# Nanobody substitutions against a bacterial SpoVG family protein

The target is a bacterial protein of the SpoVG family, possibly a single domain of it.

Target sequence: MKDAIISEIQIVPIKPKDGLVGFVSFVLNGWFYLGSIGIYTRLDGNYRLTYPTKDSRNIFYPINREISDAIEKQVIIKFEEVTKPYDRHYKVDSR

Starting nanobody: DVQLVESGGGLVHPGGSLRLSCAASGRTSGLNLMGWFRQAPGKDREFVAAIKLKYEIPYYADSVQGRFTISRDNDKNSVYLQMNSLKPEDTAVYYCAASRRGSRYLSPEIFAYWGRGTQVTVSS

Co-folded model of the target and the binder:
């Protein structure tokens, strides 16, 4: 099986709010378009995906840890590509 | 509470290869980032490569992109730097560094733990 589980990854960066830094959408296995997935960063700089909820229940989410990790990895790589800073002095923005 | 030990340095001719290893010990479960810096005589310590440990996402300085590869051995808490196509300007002391932060802004101040360094010399 090929490594790519998701395709057509689209990142919508936002002005950070309470750790939320953007949203992502993608196509899963060429079958489903999945959107409204939140991208959070913690103070330590790690990223997490938050899947959409209604009435405190997820509408959809990965049920397999290996698949969840593979999706998160692909989204993080794409997020950093889209938001790569142009500043020459990188420590200024590390807060 | 975290100790880093480098190995694999040495003398090599231009165009040659070396593989550096960094073994982490102590309270390593909270580490998010490991990497390599280098310092040539009379110069500031500069970033070489780093790897985010969770998904093994690598980052490289422009000067080494395509020639160096950073990787991880999860079973031994070790990080490796494969250095190919070595040039005289790669001559430096190479330091392993680690951080509990996952920042992609890879300056020395985000790294709390440092090894003692290993010498790499690239000479005719």
């Amino acid at each position: 099986m090929k490594d790519a589980i998701i395709s057509e990854i689209q990142i919508v960066p936002i002005k950070p709010k309470d750790g939320l830094v953007g949203f992502v959408s993608f196509v899963l296995n060429g079958w489903f378009y999945l959107g409204s997935i939140g991208i959070y960063t913690r103070l330590d700089g790690n990223y997490r995906l938050t899947y959409p909820t209604k009435d405190s229940r997820n509408i959809f989410y990965p049920i397999n840890r290996e698949i969840s990790d593979a999706i998160e990895k692909q989204v993080i790589i794409k997020f950093e590509e889209v938001t790569k800073p142009y500043d020459r002095h990188y420590k200024v923005d590390s807060r | 509470d975290v100790q880093l030990v480098e190995s694999g340095g040495g003398l090599v001719h231009p165009g040659g290869s070396l593989r550096l290893s960094c073994a982490a010990s102590g309270r390593t479960s909270g580490l998010n980032l490991m990497g390599w810096f280098r310092q040539a005589p009379g110069k500031d310590r500069e970033f070489v490569a780093a790897i985010k440990l969770k998904y093994e996402i690598p980052y490289y300085a422009d000067s080494v992109q395509g020639r160096f590869t950073i990787s991880r051995d999860n079973d031994k808490n070790s990080v490796y730097l494969q250095m190919n196509s070595l040039k005289p300007e790669d001559t430096a002391v190479y330091y392993c560094a680690a951080s509990r932060r996952g920042s992609r802004y890879l300056s020395p101040e985000i790294f709390a733990y440092w090894g003692r360094g290993t010498q790499v010399t690239v000479s005719s």

The site combines a helical face, bearing the target's D69, E72, K73, I76, I77 and E80, with a loop and strand around D44 to R48 and a loop at T83 to P85. The nanobody's CDR2 lies against the helix, while CDR1 and CDR3 reach the neighbouring strand and loops. Both chains are numbered sequentially, without an antibody numbering scheme.

All structures and changes in binding described here are predictions, not measurements. Each step makes substitutions in the nanobody and compares the result with the baseline, the best design so far.

## Step 1: Y55R and S107N

Problem. What happens with Y55R in CDR2 and S107N in CDR3?

Solution. The pair is expected to reduce affinity. In the baseline, Y55 hydrogen-bonds to the target's D69 and E72, lies against these residues, K73 and I76, and makes a backbone hydrogen bond with K73. S107 only grazes the target's Y90. The variant cannot be placed reliably, so its contacts are unknown. Losing the ring is the likelier cause, though neither change is isolated.

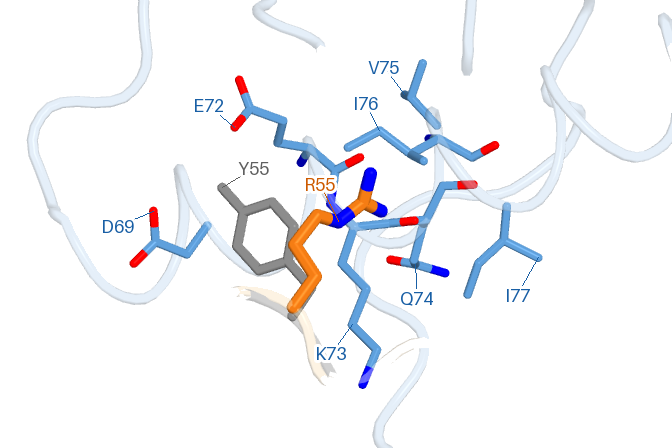
Y55R overlaid on the baseline pose, with the old side chain gray, the new one orange, and target residues D69 and E72 to I77 blue. Throughout, dashed lines are the polar contacts of just the one model drawn; a bond that most other predictions lack is treated as absent in the text.

## Step 2: Y55D and Y105D

Problem. How does the design fare with aspartates replacing tyrosines in CDR2 and CDR3?

Solution. It comes out behind in the prediction, with no dependable pose. The substitutions remove Y55's ring from the helix and Y105's from the target's P85 and Y90. D55 would also bring negative charge near the target's D69 and E72, where repulsion is plausible.

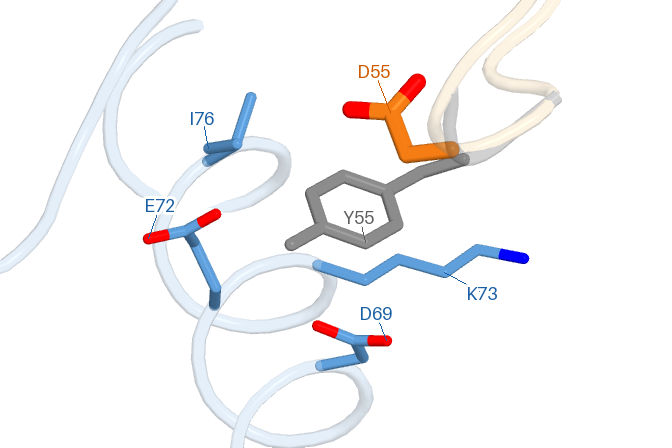
Y55D overlaid on the baseline pose, beside target D69, E72, K73 and I76.

## Step 3: Y105H

Problem. What does the smaller ring of histidine do at CDR3 position 105?

Solution. Predicted affinity is about the same, and the baseline stays. Y105 rests on the target's P85 and Y90, whereas H105 merely brushes Y90. As the pose shifts, the nanobody's F47 settles against Y90 and R104 gains a backbone hydrogen bond with it, perhaps making up the loss.

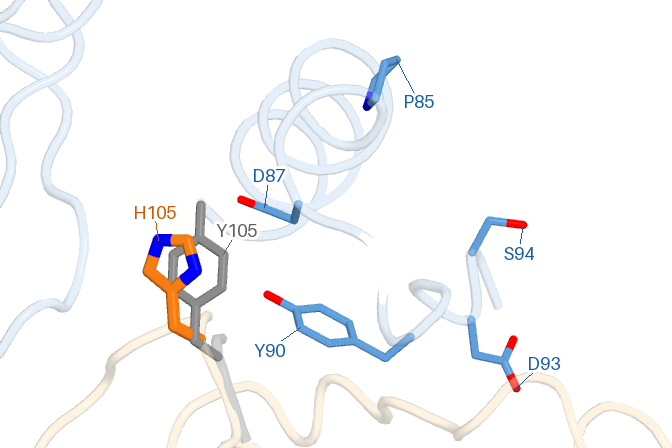
Y105H with target P85, D87, Y90, D93 and S94.

## Step 4: Y55V and Y59R

Problem. What follows from changing two CDR2 tyrosines to valine and arginine?

Solution. The modelled interface deteriorates, and no convincing pose emerges. Valine lacks Y55's reach across the helix, and Y59R removes a ring that both leans on the target's E80 and hydrogen-bonds to it. Arginine could in principle pair with E80, but its own effect cannot be separated here.

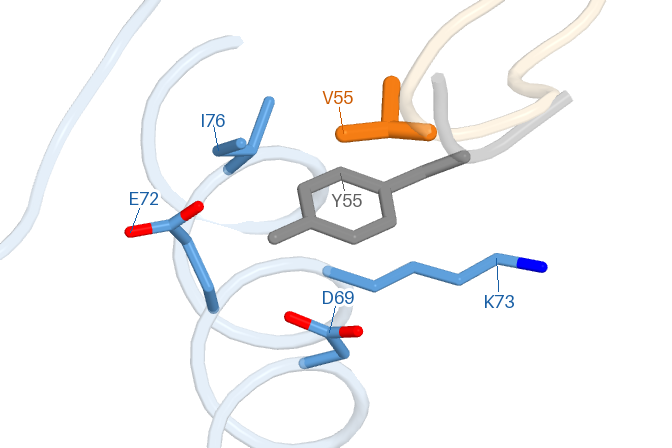
Y55V overlaid on the baseline pose, near target D69, E72, K73 and I76.

## Step 5: Y55D and R101L

Problem. What is the effect of Y55D together with R101L in CDR3?

Solution. Affinity is expected to fall, and the binding pose is uncertain. R101 has only glancing contact with the target's D44 and R95, so leucine removes little direct contact. Y55D, shared with step 2, is the stronger suspect: it trades a broad ring for a short acid beside an acidic patch.

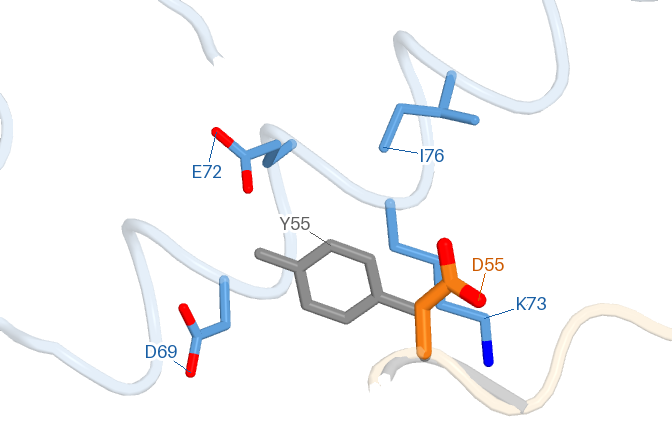
Y55D from this pair, overlaid on the baseline pose with target D69, E72, K73 and I76.

## Step 6: Y55F

Problem. What happens when CDR2's Y55 loses only its hydroxyl?

Solution. The prediction is essentially level, so Y55 stays. F55 gives up the hydrogen bonds to the target's D69 and E72 but keeps the packing on D69, E72, K73 and I76 and the backbone bond with K73. Elsewhere, Y105 leaves the target's Y90. The ring appears to matter more than the hydroxyl.

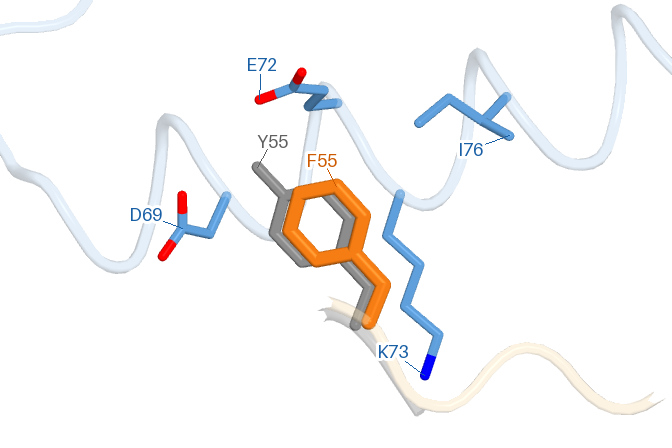
Y55F with target D69, E72, K73 and I76.

## Step 7: S107P

Problem. How does proline at CDR3 position 107 affect the design?

Solution. It makes little difference to predicted affinity and is not kept. The pose shifts, but proline, like serine, only skims the target's Y90. This peripheral position seems to tolerate a more constrained backbone without benefiting from it.

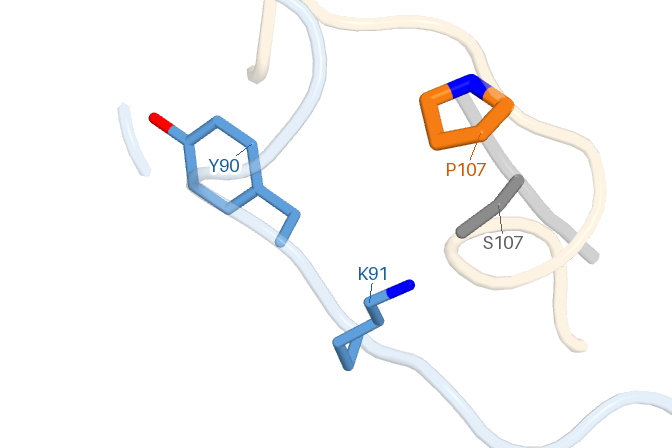
S107P with target Y90 and K91.

## Step 8: K52R and R101K

Problem. What comes of lysine to arginine in CDR2, with the reverse in CDR3?

Solution. The pair comes out ahead in the prediction and becomes the baseline. R52 retains the salt bridge to the target's E80, and K101 still grazes D44, though no longer R95. The pose shifts, costing K54 its salt bridge with E72, Y55 its hydrogen bond to D69 and Y105 its packing on Y90. These contacts do not explain the gain, and neither substitution can be credited alone.

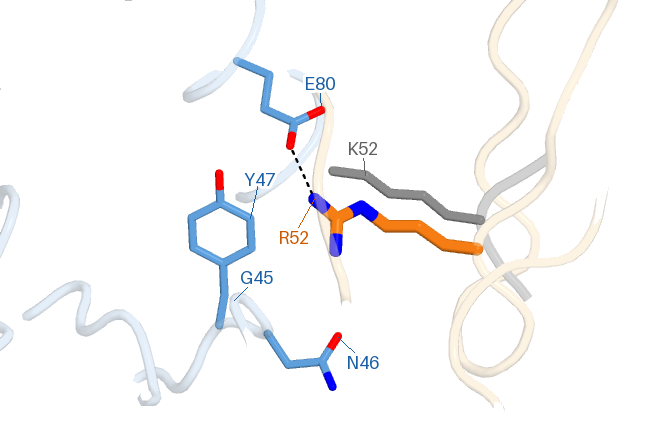
K52R with target G45, N46, Y47 and E80.

## Step 9: G102A

Problem. What does adding a methyl group at CDR3 position 102 do?

Solution. It is expected to enhance affinity greatly, and A102 joins the baseline. Alanine keeps glycine's main-chain hydrogen bond with the backbone of the target's D44 and adds packing against G45. In the shifted pose, R52 hydrogen-bonds to the G45 backbone, while K54 meets N46 and regains its salt bridge with E72.

The target's glycine has no side chain, which probably leaves room for a methyl to fit closely. Alanine may also steady CDR3 by restricting its backbone.

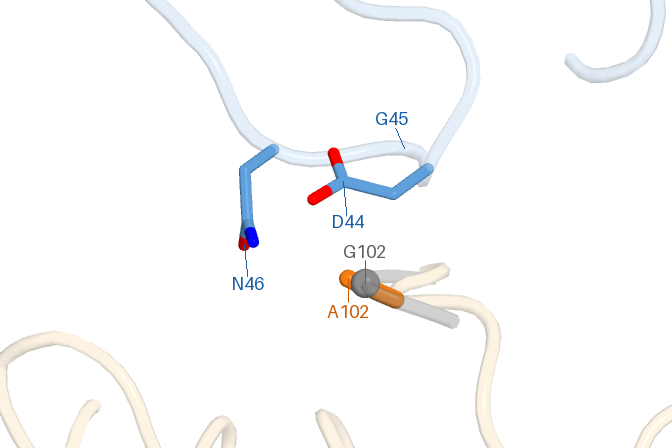
G102A with target D44, G45 and N46.

## Step 10: N32G

Problem. What happens when CDR1's N32 becomes glycine?

Solution. Predicted affinity hardly changes, and N32 is retained. Its hydrogen bond to the target's N46 disappears, the pose shifts, and G32 makes no lasting contact. That bond seems to be worth little, perhaps because water can replace it.

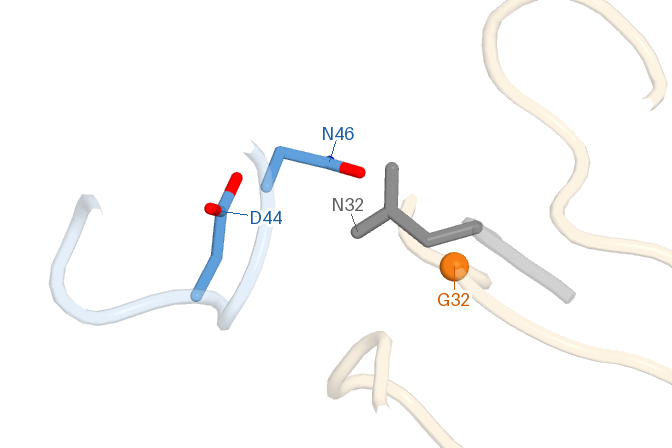
N32G with target D44 and N46.

## Step 11: G30S and L106F

Problem. How do larger side chains at CDR1 position 30 and CDR3 position 106 fare?

Solution. The variant roughly ties with the baseline in the prediction and is set aside. Neither glycine nor serine at 30 engages the target consistently. L106 does not either, and F106 just brushes the target's Y90, so the extra bulk finds little to pack against.

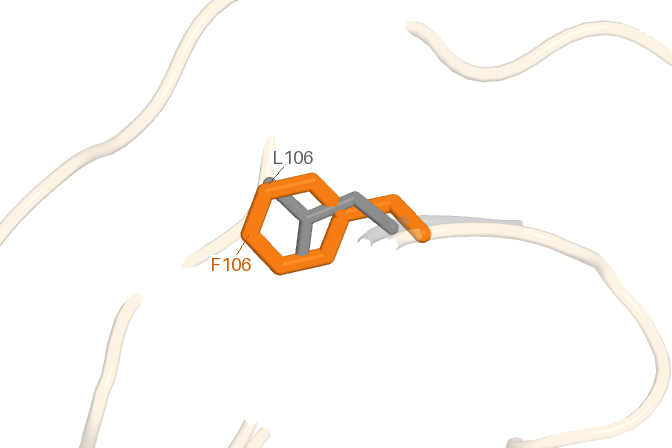
L106F, with no target residue near enough to be drawn.

## Step 12: K101Q and S103E

Problem. What results from a neutral amide at 101 and an acid at 103 in CDR3?

Solution. The modelled interface deteriorates sharply. Q101 packs against the target's D44, where K101 only grazes L43 and D44, and position 103 has no persistent contact before or after. K54 loses its packing on N46. These modest changes hardly explain so large a drop. Charge may, since the pair removes a positive group and adds a negative one in a loop facing the target's D44 and E80.

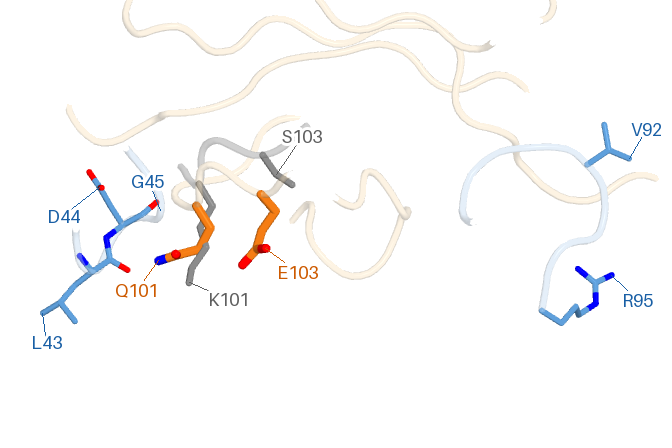
K101Q and S103E with target L43, D44, G45, V92 and R95.

## Step 13: P58T and S99A

Problem. What is the effect of P58T in CDR2 combined with S99A in CDR3?

Solution. Together they are expected to enhance affinity, and both enter the baseline. Neither position holds a contact with the target, before or after. However, the pose shifts and K101 now packs against the target's D44 and G45. The benefit is probably indirect, through loop shape, and could come from either substitution or both.

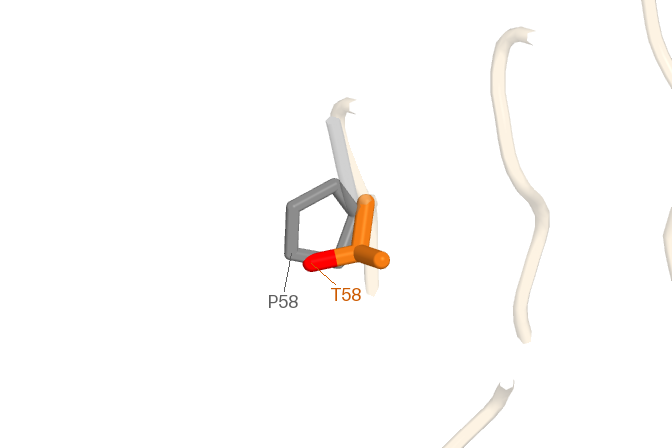
P58T, with no target residue within drawing range.

## Step 14: R104I

Problem. What happens with a branched hydrophobic side chain at CDR3 position 104?

Solution. The design comes out far behind in the prediction. R104 hydrogen-bonds to the target's E80 backbone and to T83, and packs against both. I104 packs on E80 and P85 and makes a backbone hydrogen bond with Y90, but cannot supply arginine's side-chain bonds. The end of this helix seems to need a long, positive hydrogen-bond donor.

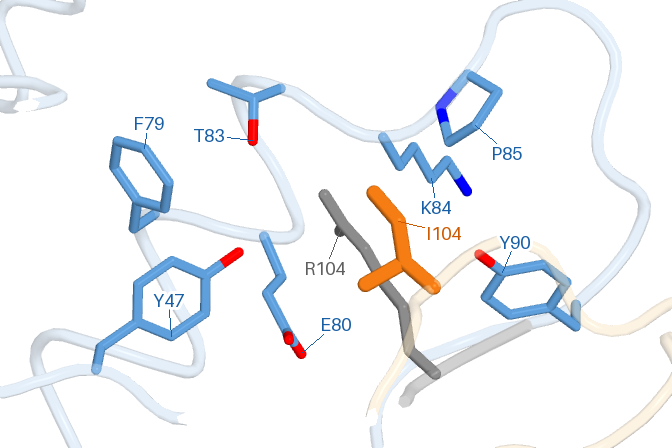
R104I with target Y47, F79, E80, T83, K84, P85 and Y90.

## Step 15: N32R

Problem. How does arginine at CDR1 position 32 compare with asparagine?

Solution. The two are about even in the prediction, so the baseline stands. R32 exchanges the hydrogen bond to the target's N46 for packing and a salt bridge with D44. The cost of desolvating and ordering arginine may cancel the gain. As with glycine, this position makes little difference.

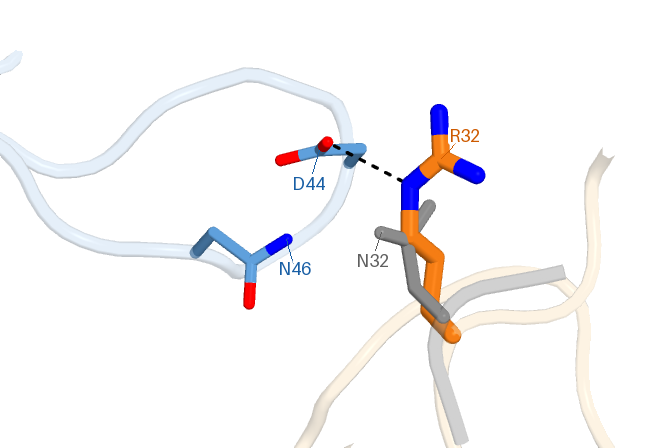
N32R with target D44 and N46.

## Step 16: R52K and K101T

Problem. What follows from restoring lysine in CDR2 while placing threonine at 101 in CDR3?

Solution. The combination is expected to reduce affinity. By now R52 hydrogen-bonds to the target's G45 backbone and N46, lies against Y47 and forms a salt bridge with E80. K52 keeps only the salt bridge. The shorter T101 just skims D44 and G45, where K101 packs, and A102's new contact with N46 evidently does not compensate. Arginine's broad guanidinium seems better suited to linking strand and helix, though either substitution could contribute.

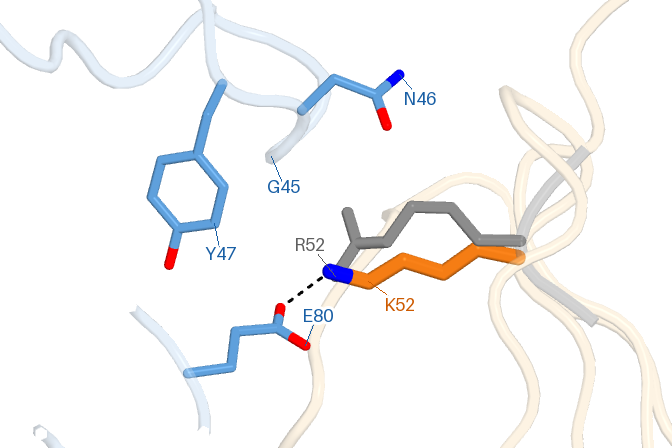
R52K with target G45, N46, Y47 and E80.

## Step 17: Y55K and R104E

Problem. What do lysine at CDR2 position 55 and glutamate at CDR3 position 104 do together?

Solution. Predicted affinity drops steeply, and the variant has no trustworthy pose. Y55K removes the ring from the target's helix. R104E removes the donor to the E80 backbone and T83, and would put an acid beside E80. Either change could plausibly disrupt the interface.

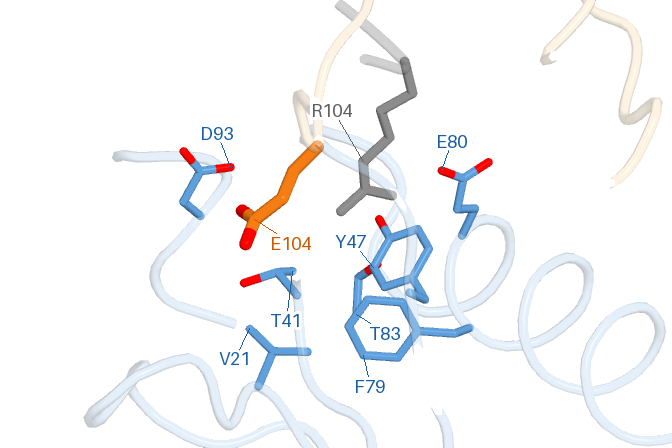
R104E overlaid on the baseline pose, with target V21, T41, Y47, F79, E80, T83 and D93.

## Step 18: N32S and I57G

Problem. How does the design respond to smaller residues at CDR1 position 32 and CDR2 position 57?

Solution. It falls far behind in the prediction and cannot be positioned with confidence. In the baseline, N32 hydrogen-bonds to the target's N46, and I57 covers the hydrophobic I76 and I77. Since position 32 tolerates both glycine and arginine, stripping away I57's side chain is the likelier cause, although it is not tested alone.

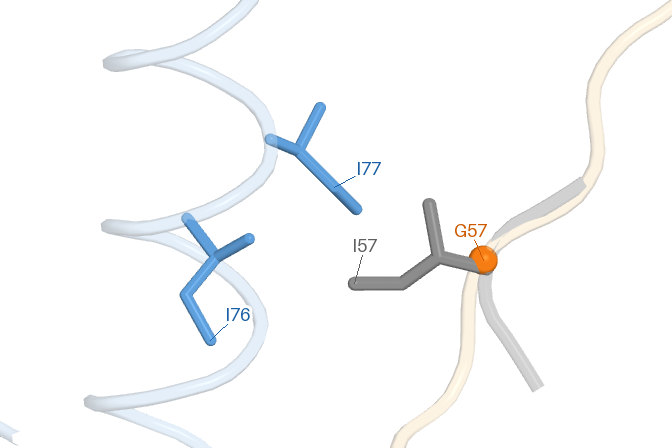
I57G overlaid on the baseline pose, with target I76 and I77.

## The resulting design

The best design is the baseline from step 13, carrying K52R, P58T, S99A, R101K and G102A. It comes out far ahead of the starting nanobody in the prediction, and its modelled interface is of moderate confidence.

Final nanobody: DVQLVESGGGLVHPGGSLRLSCAASGRTSGLNLMGWFRQAPGKDREFVAAIRLKYEITYYADSVQGRFTISRDNDKNSVYLQMNSLKPEDTAVYYCAAARKASRYLSPEIFAYWGRGTQVTVSS

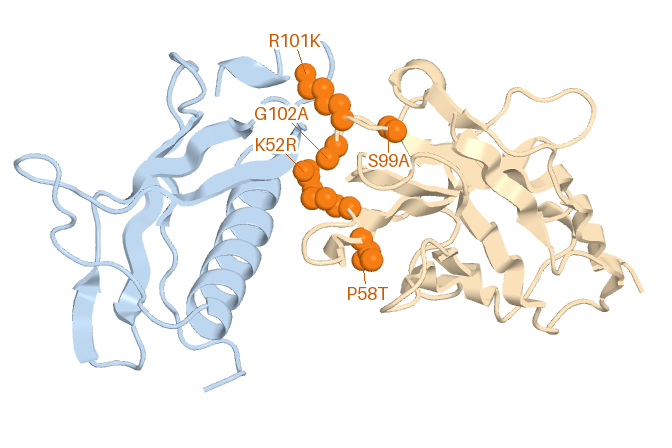
The whole final complex, with the target pale blue, the nanobody pale orange and the side chains that differ from the start as orange spheres.

## What this target wants from a binder

Along the target's helix, the predictions favor an aromatic ring at nanobody position 55, either tyrosine or phenylalanine, and a hydrophobic side chain at 57 covering I76 and I77. Around the target's E80, they favor arginine at 104 and probably at 52, with Y59 retained alongside. K54 pairs with the target's E72, though it also sits near the like-charged R48.

At the target's D44 and G45, they favor alanine over glycine at 102 and, less certainly, lysine at 101. T58 and A99 help as a pair, apparently indirectly. Positions 30, 32 and 105 to 107 accept some variation without gain.

The predictions argue against replacing R104 with isoleucine. On the evidence of paired substitutions, they also discourage losing the ring at 55, emptying position 57 or adding negative charge near this largely acidic site.